Antibody Fv design against a Moraxellaceae BrnT family toxin

The target is a BrnT family toxin from Moraxellaceae.

Target sequence: MDCLELFMIFEWDENKNRSNIQKHKVSFDQAKDIFGVQTTIFVQDEIVDGEQRWKAIGTYNGISYLLVVHTYHSDDGEEYIRIISARKLSTGELTRWLS

Starting Fv, numbered sequentially along each chain: VH: EVQLVQSGAEVKKPGASVKVSCKASGFTSTNYAIHWVRQRPGQGLEWIGWIRMSDGLAMFDPKFQGKARITVDASISTAYLELSRLRSDDTAVYYCSRSRLGYWGQGTLVTVSS VL: AVVMTQTPLSLPVTLGQPASISCKSSQSLVNSYGNTYLNWFQQRPGQSPKRLIYLVSNRSSGVPDRFSGSGSGTDFTLKISRVEAEDLGVYYCWQGTIIPLTFGQGTKLEIK

A model of the two together, with the target as the first chain:
Amino acid sequence: MDCLELFMIFEWDENKNRSNIQKHKVSFDQAKDIFGVQTTIFVQDEIVDGEQRWKAIGTYNGISYLLVVHTYHSDDGEEYIRIISARKLSTGELTRWLS
Amino acid sequence: EVQLVQSGAEVKKPGASVKVSCKASGFTSTNYAIHWVRQRPGQGLEWIGWIRMSDGLAMFDPKFQGKARITVDASISTAYLELSRLRSDDTAVYYCSRSRLGYWGQGTLVTVSS
Amino acid sequence: AVVMTQTPLSLPVTLGQPASISCKSSQSLVNSYGNTYLNWFQQRPGQSPKRLIYLVSNRSSGVPDRFSGSGSGTDFTLKISRVEAEDLGVYYCWQGTIIPLTFGQGTKLEIK
């Protein structure tokens, strides 16, 4: 199995999760599921306060694609994904990412 | 201090099942994964699978599908390895481990003999 | 599954001399974030394994500096600069990037 299905530990600010649900109708619990999908694309994003952010683009239900902004760090051999925001891709964005 | 403490040695007959426990203590985070690793007598290390403690998602080496089951009771920081339909070649020391194998339990000897 | 091939499988050494163990993987171990989950373990007789090296080259806490790891991609090396009696045992490489996670066959370090 060549999957990058990682032993990732997910964390997030619950206030941001609630805000994200209100604004984007996506929970971070749903968003984490794209990290287990082989076709998910990982792209470096901006550095904020010395911390490298990443975008993960993938689908958890086979229909809608999500863009999940997160950070990645390793501590004592464990890998952590901190989810910052998650939203559905627009049609234009999807075309650009899947072109 | 940080510890992974496993249940004691087991002697089983062929066809039986066994459930080994692994309790984590002294760790500051409860958001982690537990691995299970087998070592048969005189042989090397074999990864069995792992479980994410937060949601109970488990994955296995295909050769252990149907033989091994990994579960968790997060309320007591304990993971379990259950082996079914034991055969003599299931005789081994079974280890639990955390932090990409950075911390190891003391091992549990499971002996399967007629 | 990713095959991890260690050489040699048996390594007789003289105390005080260097030792080197090779580990080769059948595919790249670099993950999407650029990290390489290649660890080295030591197992002394009758004991649980102990992690020596993680992420190719980082020594775990309490591991003497005579142990060093190096490599990239698919080719990795564990070196012991001066072998001591307490170093006897079996050494394993392991990859943590691609499921199923896999160990090398082990290298037994023994006195000539």

All structures and binding changes here are computational predictions, not measurements.

Round 1 combines light-chain S32A, L55T and G96N, and the predicted effect on binding is unfavorable. In CDR-L1, A32 rests against target F42 as the serine does. Position 55 has no stable contact either way, and position 96 goes from grazing target F7 to grazing target G77. Hydrogen bonds even appear elsewhere, so the contacts do not explain the decline. The starting design remains the current lead.

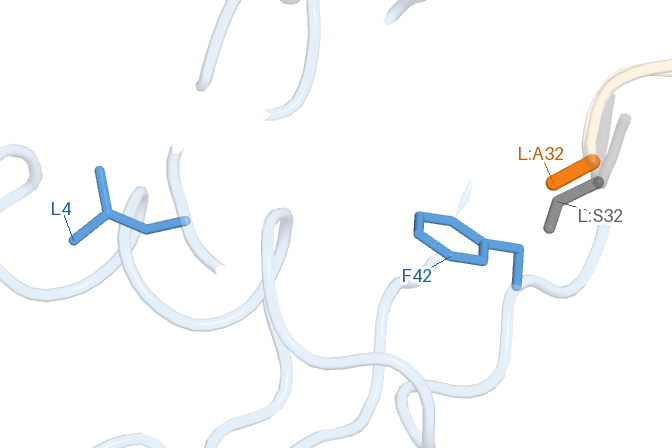
Light-chain S32A near target L4 and F42, with the old side chain in gray, the new one in orange and target residues in blue. Here and below, any dashes link polar atoms that lie close in one sampled model; the text counts only contacts that most of the models share.

Round 2 makes light-chain T97L and I99A in CDR-L3, and predicted binding afterward is stronger. L97 only brushes target C3, much like the threonine, while A99 keeps the isoleucine's contact with target F7. A methyl group may leave that aromatic ring more room, though neither mutation is tested alone. Both enter the current lead.

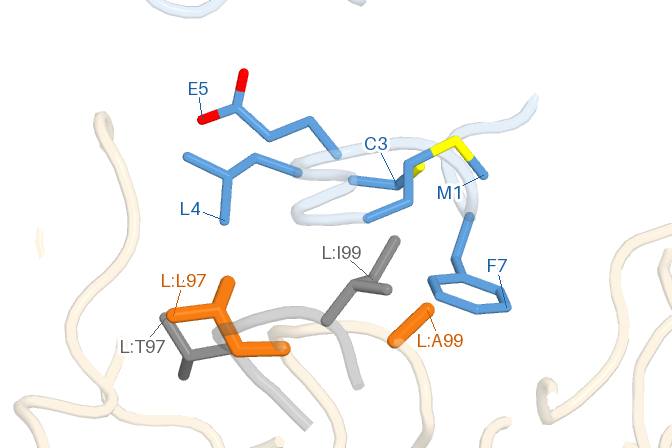
Light-chain T97L and I99A with target M1, C3, L4, E5 and F7.

With light-chain I98V and L101S in round 3, predicted affinity stays about where it was. The shorter V98 gives up packing against target D2 and only skims target C3 and F7. S101 still meets target F7, suggesting that the ring does not need a leucine there. Neither mutation is kept.

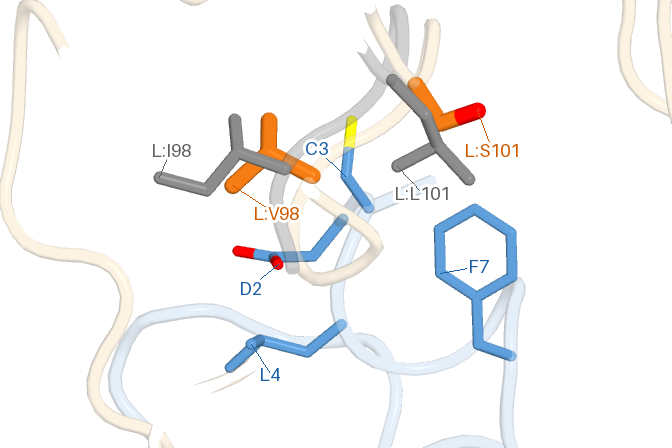
Light-chain I98V and L101S with target D2, C3, L4 and F7.

Round 4's variant, light-chain S32Y with L101I, is predicted to stay about level with the current lead. The new side chains keep the old partners, target F42 and F7 respectively, so the added aromatic ring brings no evident benefit. A backbone hydrogen bond to target E78 passes from heavy-chain S99 to heavy-chain R100. The lead is unchanged.

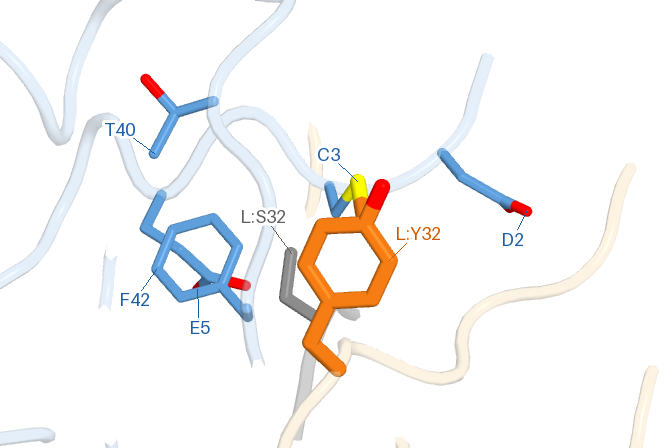
Light-chain S32Y with target D2, C3, E5, T40 and F42.

Round 5 joins heavy-chain R100S to light-chain I98L and L101S, and the computed effect on binding is favorable. In CDR-H3, the arginine lies against target F7 and G77 and forms a salt bridge with target E79. Serine gives up that bridge and the F7 contact, but hydrogen-bonds to the backbone of target G77 and, through its own backbone, to target E78. A small polar residue may fit this turn more closely. Light-chain L98 trades target D2 for the more compatible, nonpolar L4, and light-chain S101 stays against target F7. The three share the credit and all carry forward.

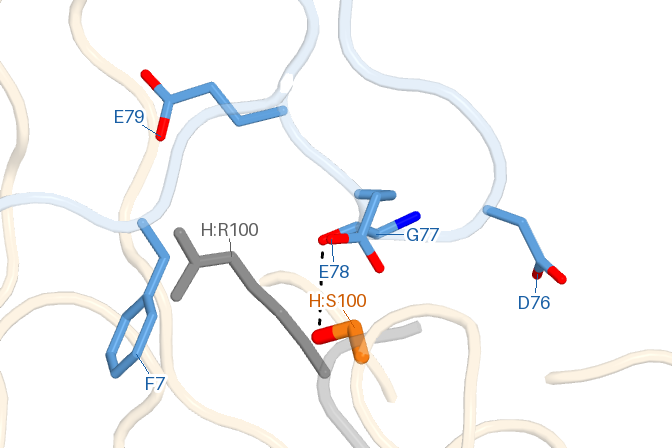
Heavy-chain R100S with target F7, D76, G77, E78 and E79.

Round 6 introduces heavy-chain N31F and light-chain Y33L, and predicted binding afterward is far weaker. In the current lead, heavy-chain N31 in CDR-H1 touches target I9 and hydrogen-bonds to the backbone of target F10. Light-chain Y33 nestles among target F42, W54, H70, Y72 and I81, with a hydrogen bond to H70. Neither replacement has a polar side chain, and leucine also lacks the ring. The variant cannot be placed reliably on the target, so its contacts are unknown. It is dropped.

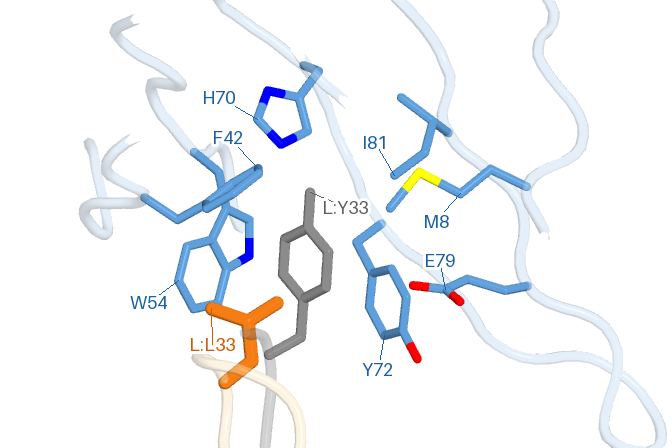
Light-chain Y33L, overlaid on the earlier design's pose, among target M8, F42, W54, H70, Y72 and I81.

With heavy-chain S99I and light-chain Y33F in round 7, predicted affinity falls sharply. Again there is no trustworthy pose. Phenylalanine keeps the ring but lacks the hydroxyl, which suggests that the bond to target H70 matters. However, isoleucine also adds nonpolar bulk where heavy-chain S99 skirts the acidic target D76 and E78, so either mutation could be responsible. The current lead stands.

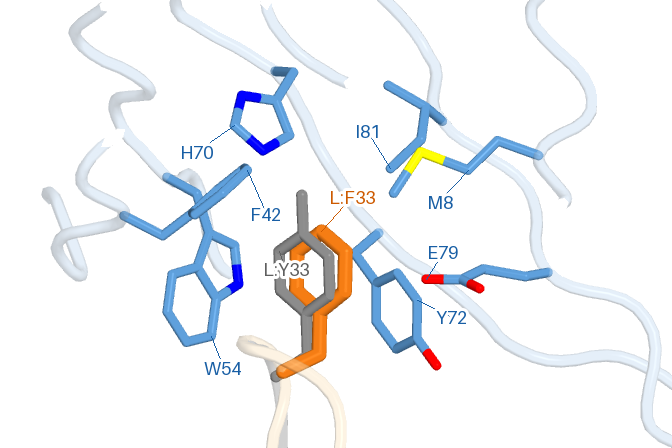
Light-chain Y33F, overlaid on the earlier design's pose, among target M8, F42, W54, H70, Y72 and I81.

In round 8, the variant with heavy-chain S99T and light-chain L98I is expected to roughly match the current lead in affinity. Threonine retains a hydroxyl and settles against target D76, while isoleucine leaves target L4 for glancing contacts with C3 and F7. Light-chain S32 gains hydrogen bonds to target E5. Small gains and losses may cancel, and neither mutation is adopted.

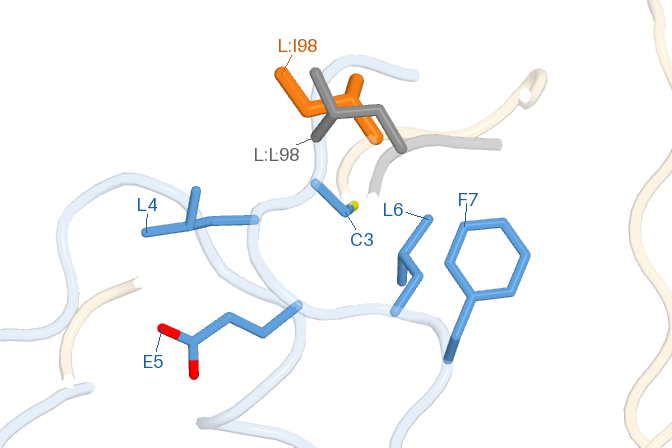
Light-chain L98I with target C3, L4, E5, L6 and F7.

Round 9 makes light-chain Y54R and L98R, whose predicted effect on binding is unfavorable. The framework tyrosine lies against target D76 and G77, whereas arginine merely grazes target S74 and G77 and forms no salt bridge. R98 moves from target L4 to C3, and heavy-chain S100 loses its backbone bond to target E78. A flat ring may support this loop better than a flexible charged side chain, though the pair cannot be separated. Both are discarded.

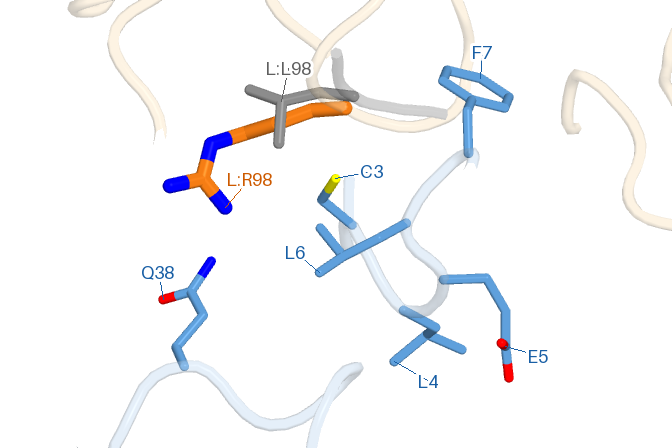
Light-chain L98R with target C3, L4, E5, L6, F7 and Q38.

Round 10 changes only light-chain Y37Q in CDR-L1, and modelled binding afterward is stronger. The tyrosine hydrogen-bonds to target Y72 and leans on target E79. Glutamine still leans on E79 but moves the hydrogen bond to it, and light-chain Y33 picks up contact with target M8. The slimmer, flexible amide plausibly suits the carboxylate while letting the loop settle. Y37Q joins the current lead.

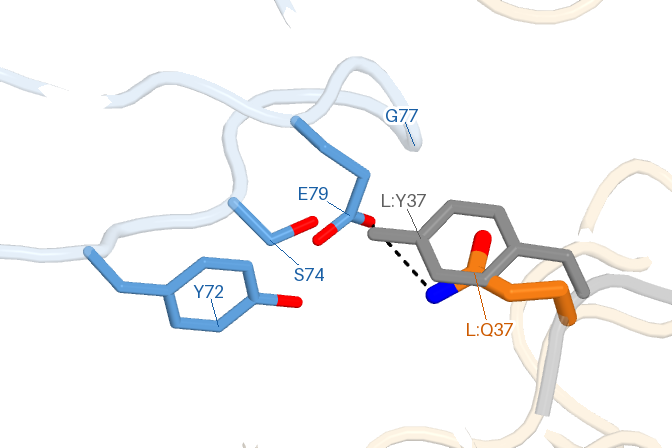
Light-chain Y37Q with target Y72, S74, G77 and E79.

With light-chain L98V in round 11, predicted affinity holds about steady. Valine reaches target C3 and L4 just as leucine does, so this patch seems to accept either aliphatic side chain. The current lead keeps leucine.

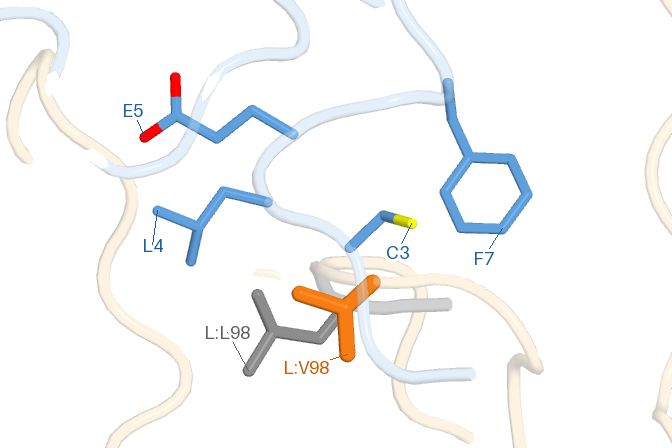
Light-chain L98V with target C3, L4, E5 and F7.

Round 12's variant, heavy-chain L57K with L101K, is computed to bind about as well as the current lead. Neither leucine has a stable target contact, nor does K57 in CDR-H2. K101 in CDR-H3 forms a salt bridge and a hydrogen bond with target D75 and lies against target D76 and E78. Meanwhile heavy-chain S100 loses its hydrogen bonds to target G77 and E78, which may offset the gain. Neither lysine is retained.

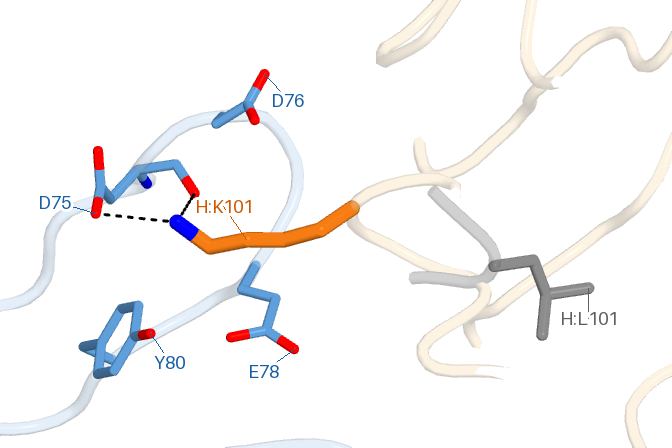
Heavy-chain L101K, with the old binder overlaid on the new pose, beside target D75, D76, E78 and Y80.

Round 13 pairs heavy-chain L57K with light-chain L98V, and the predicted effect on binding is essentially nil. K57 again finds no lasting partner. V98 this time only brushes target L4 and L6, hinting that its contact with the target's N-terminal stretch is loose. The lead stays as it is.

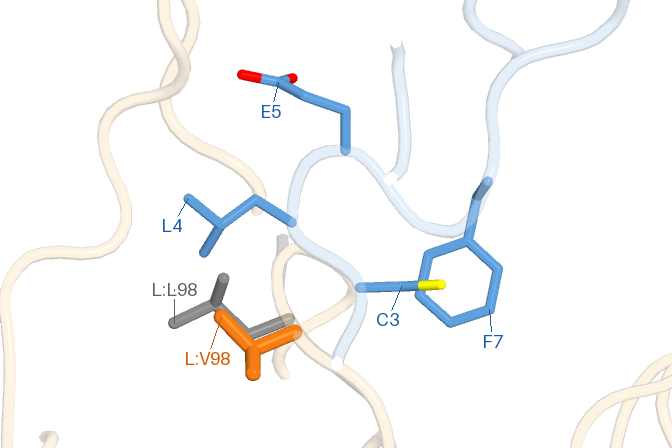
Light-chain L98V with target C3, L4, E5 and F7.

Round 14 makes heavy-chain A58T, and predicted binding afterward is about the same. This CDR-H2 position has no persistent target contact with either residue, which probably explains the indifference. Alanine stays.

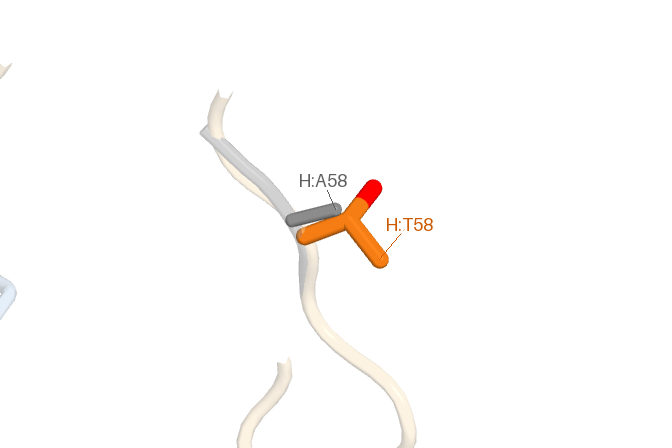
Heavy-chain A58T, with no target residue near enough to be drawn.

With heavy-chain S99G and light-chain L97P in round 15, predicted affinity falls. Both positions touch the target only lightly, before and after, but light-chain A99 loses its contact with target F7. Proline may reshape CDR-L3, or glycine may loosen CDR-H3. Neither mutation carries forward.

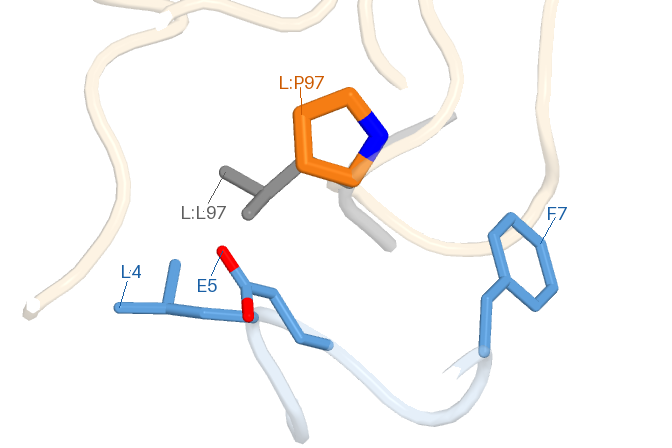
Light-chain L97P with target L4, E5 and F7.

In round 16, the variant with heavy-chain S99F and light-chain L55N and L98K sinks far below the current lead in predicted affinity. F99 loses the serine's light contact with target D76 and E78, N55 remains peripheral, and K98 keeps target L4 but not C3. The Fv shifts on the target, parting heavy-chain R52 from target I9 and light-chain A99 from target F7. As in round 7, bulk at heavy-chain 99 is a suspect, though it is not isolated. All three are dropped.

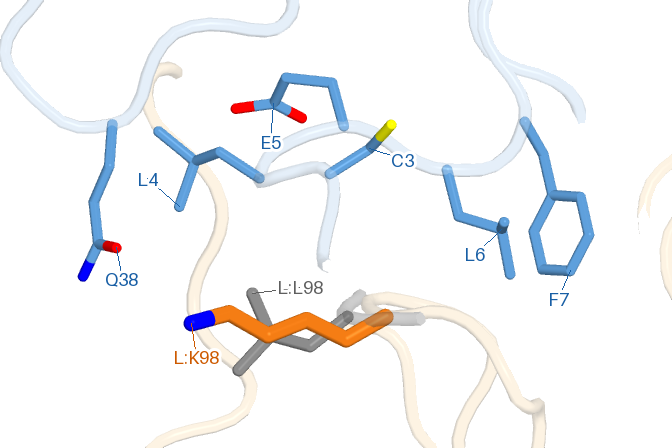
Light-chain L98K with target C3, L4, E5, L6, F7 and Q38.

Round 17 makes light-chain A99S, and its computed effect on binding is about neutral. Serine meets target F7 as alanine does, suggesting that a small side chain serves here with or without a hydroxyl. Alanine is retained.

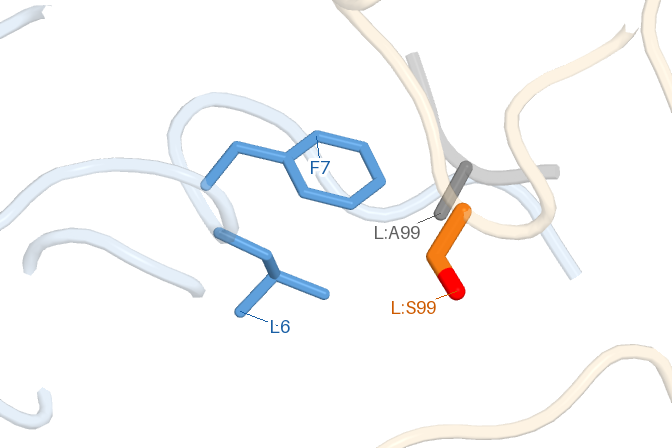
Light-chain A99S beside target L6 and F7.

The best design is the lead from round 10, carrying heavy-chain R100S and light-chain Y37Q, T97L, I98L, I99A and L101S. It is predicted to bind far better than the starting Fv, and its interface is modelled with confidence.

Final design: VH: EVQLVQSGAEVKKPGASVKVSCKASGFTSTNYAIHWVRQRPGQGLEWIGWIRMSDGLAMFDPKFQGKARITVDASISTAYLELSRLRSDDTAVYYCSRSSLGYWGQGTLVTVSS VL: AVVMTQTPLSLPVTLGQPASISCKSSQSLVNSYGNTQLNWFQQRPGQSPKRLIYLVSNRSSGVPDRFSGSGSGTDFTLKISRVEAEDLGVYYCWQGLLAPSTFGQGTKLEIK

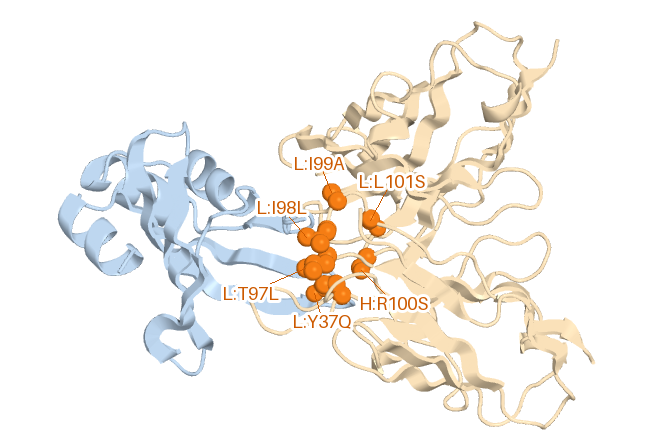
The final complex, with the target in pale blue, the binder in pale orange and side chains that differ from the start as orange spheres.

For this target, the predictions favor enclosing target F7 with heavy-chain H35, W47 and W50 and small residues at light-chain 99 and 101. They favor a tyrosine at light-chain 33, filling the largely aromatic pocket around target F42, W54 and Y72 and bonding to H70. Along target D76 to E79, the preferred combination is serine at heavy-chain 100, glutamine at light-chain 37 and tyrosine at light-chain 54, with light-chain R51 pairing with D76. Heavy-chain N31 and R52 bond to the target backbone at F10 and M8, heavy-chain D55 pairs with target K32, and leucine or valine at light-chain 98 covers target C3 and L4.

The predictions argue against replacing light-chain Y33, putting large nonpolar residues at heavy-chain 31 or 99, placing proline at light-chain 97, or adding positive charge at light-chain 54 or 98, although each warning rests on combined mutations. Extra charge toward the target's acidic loop brings no predicted gain when existing hydrogen bonds are lost along the way.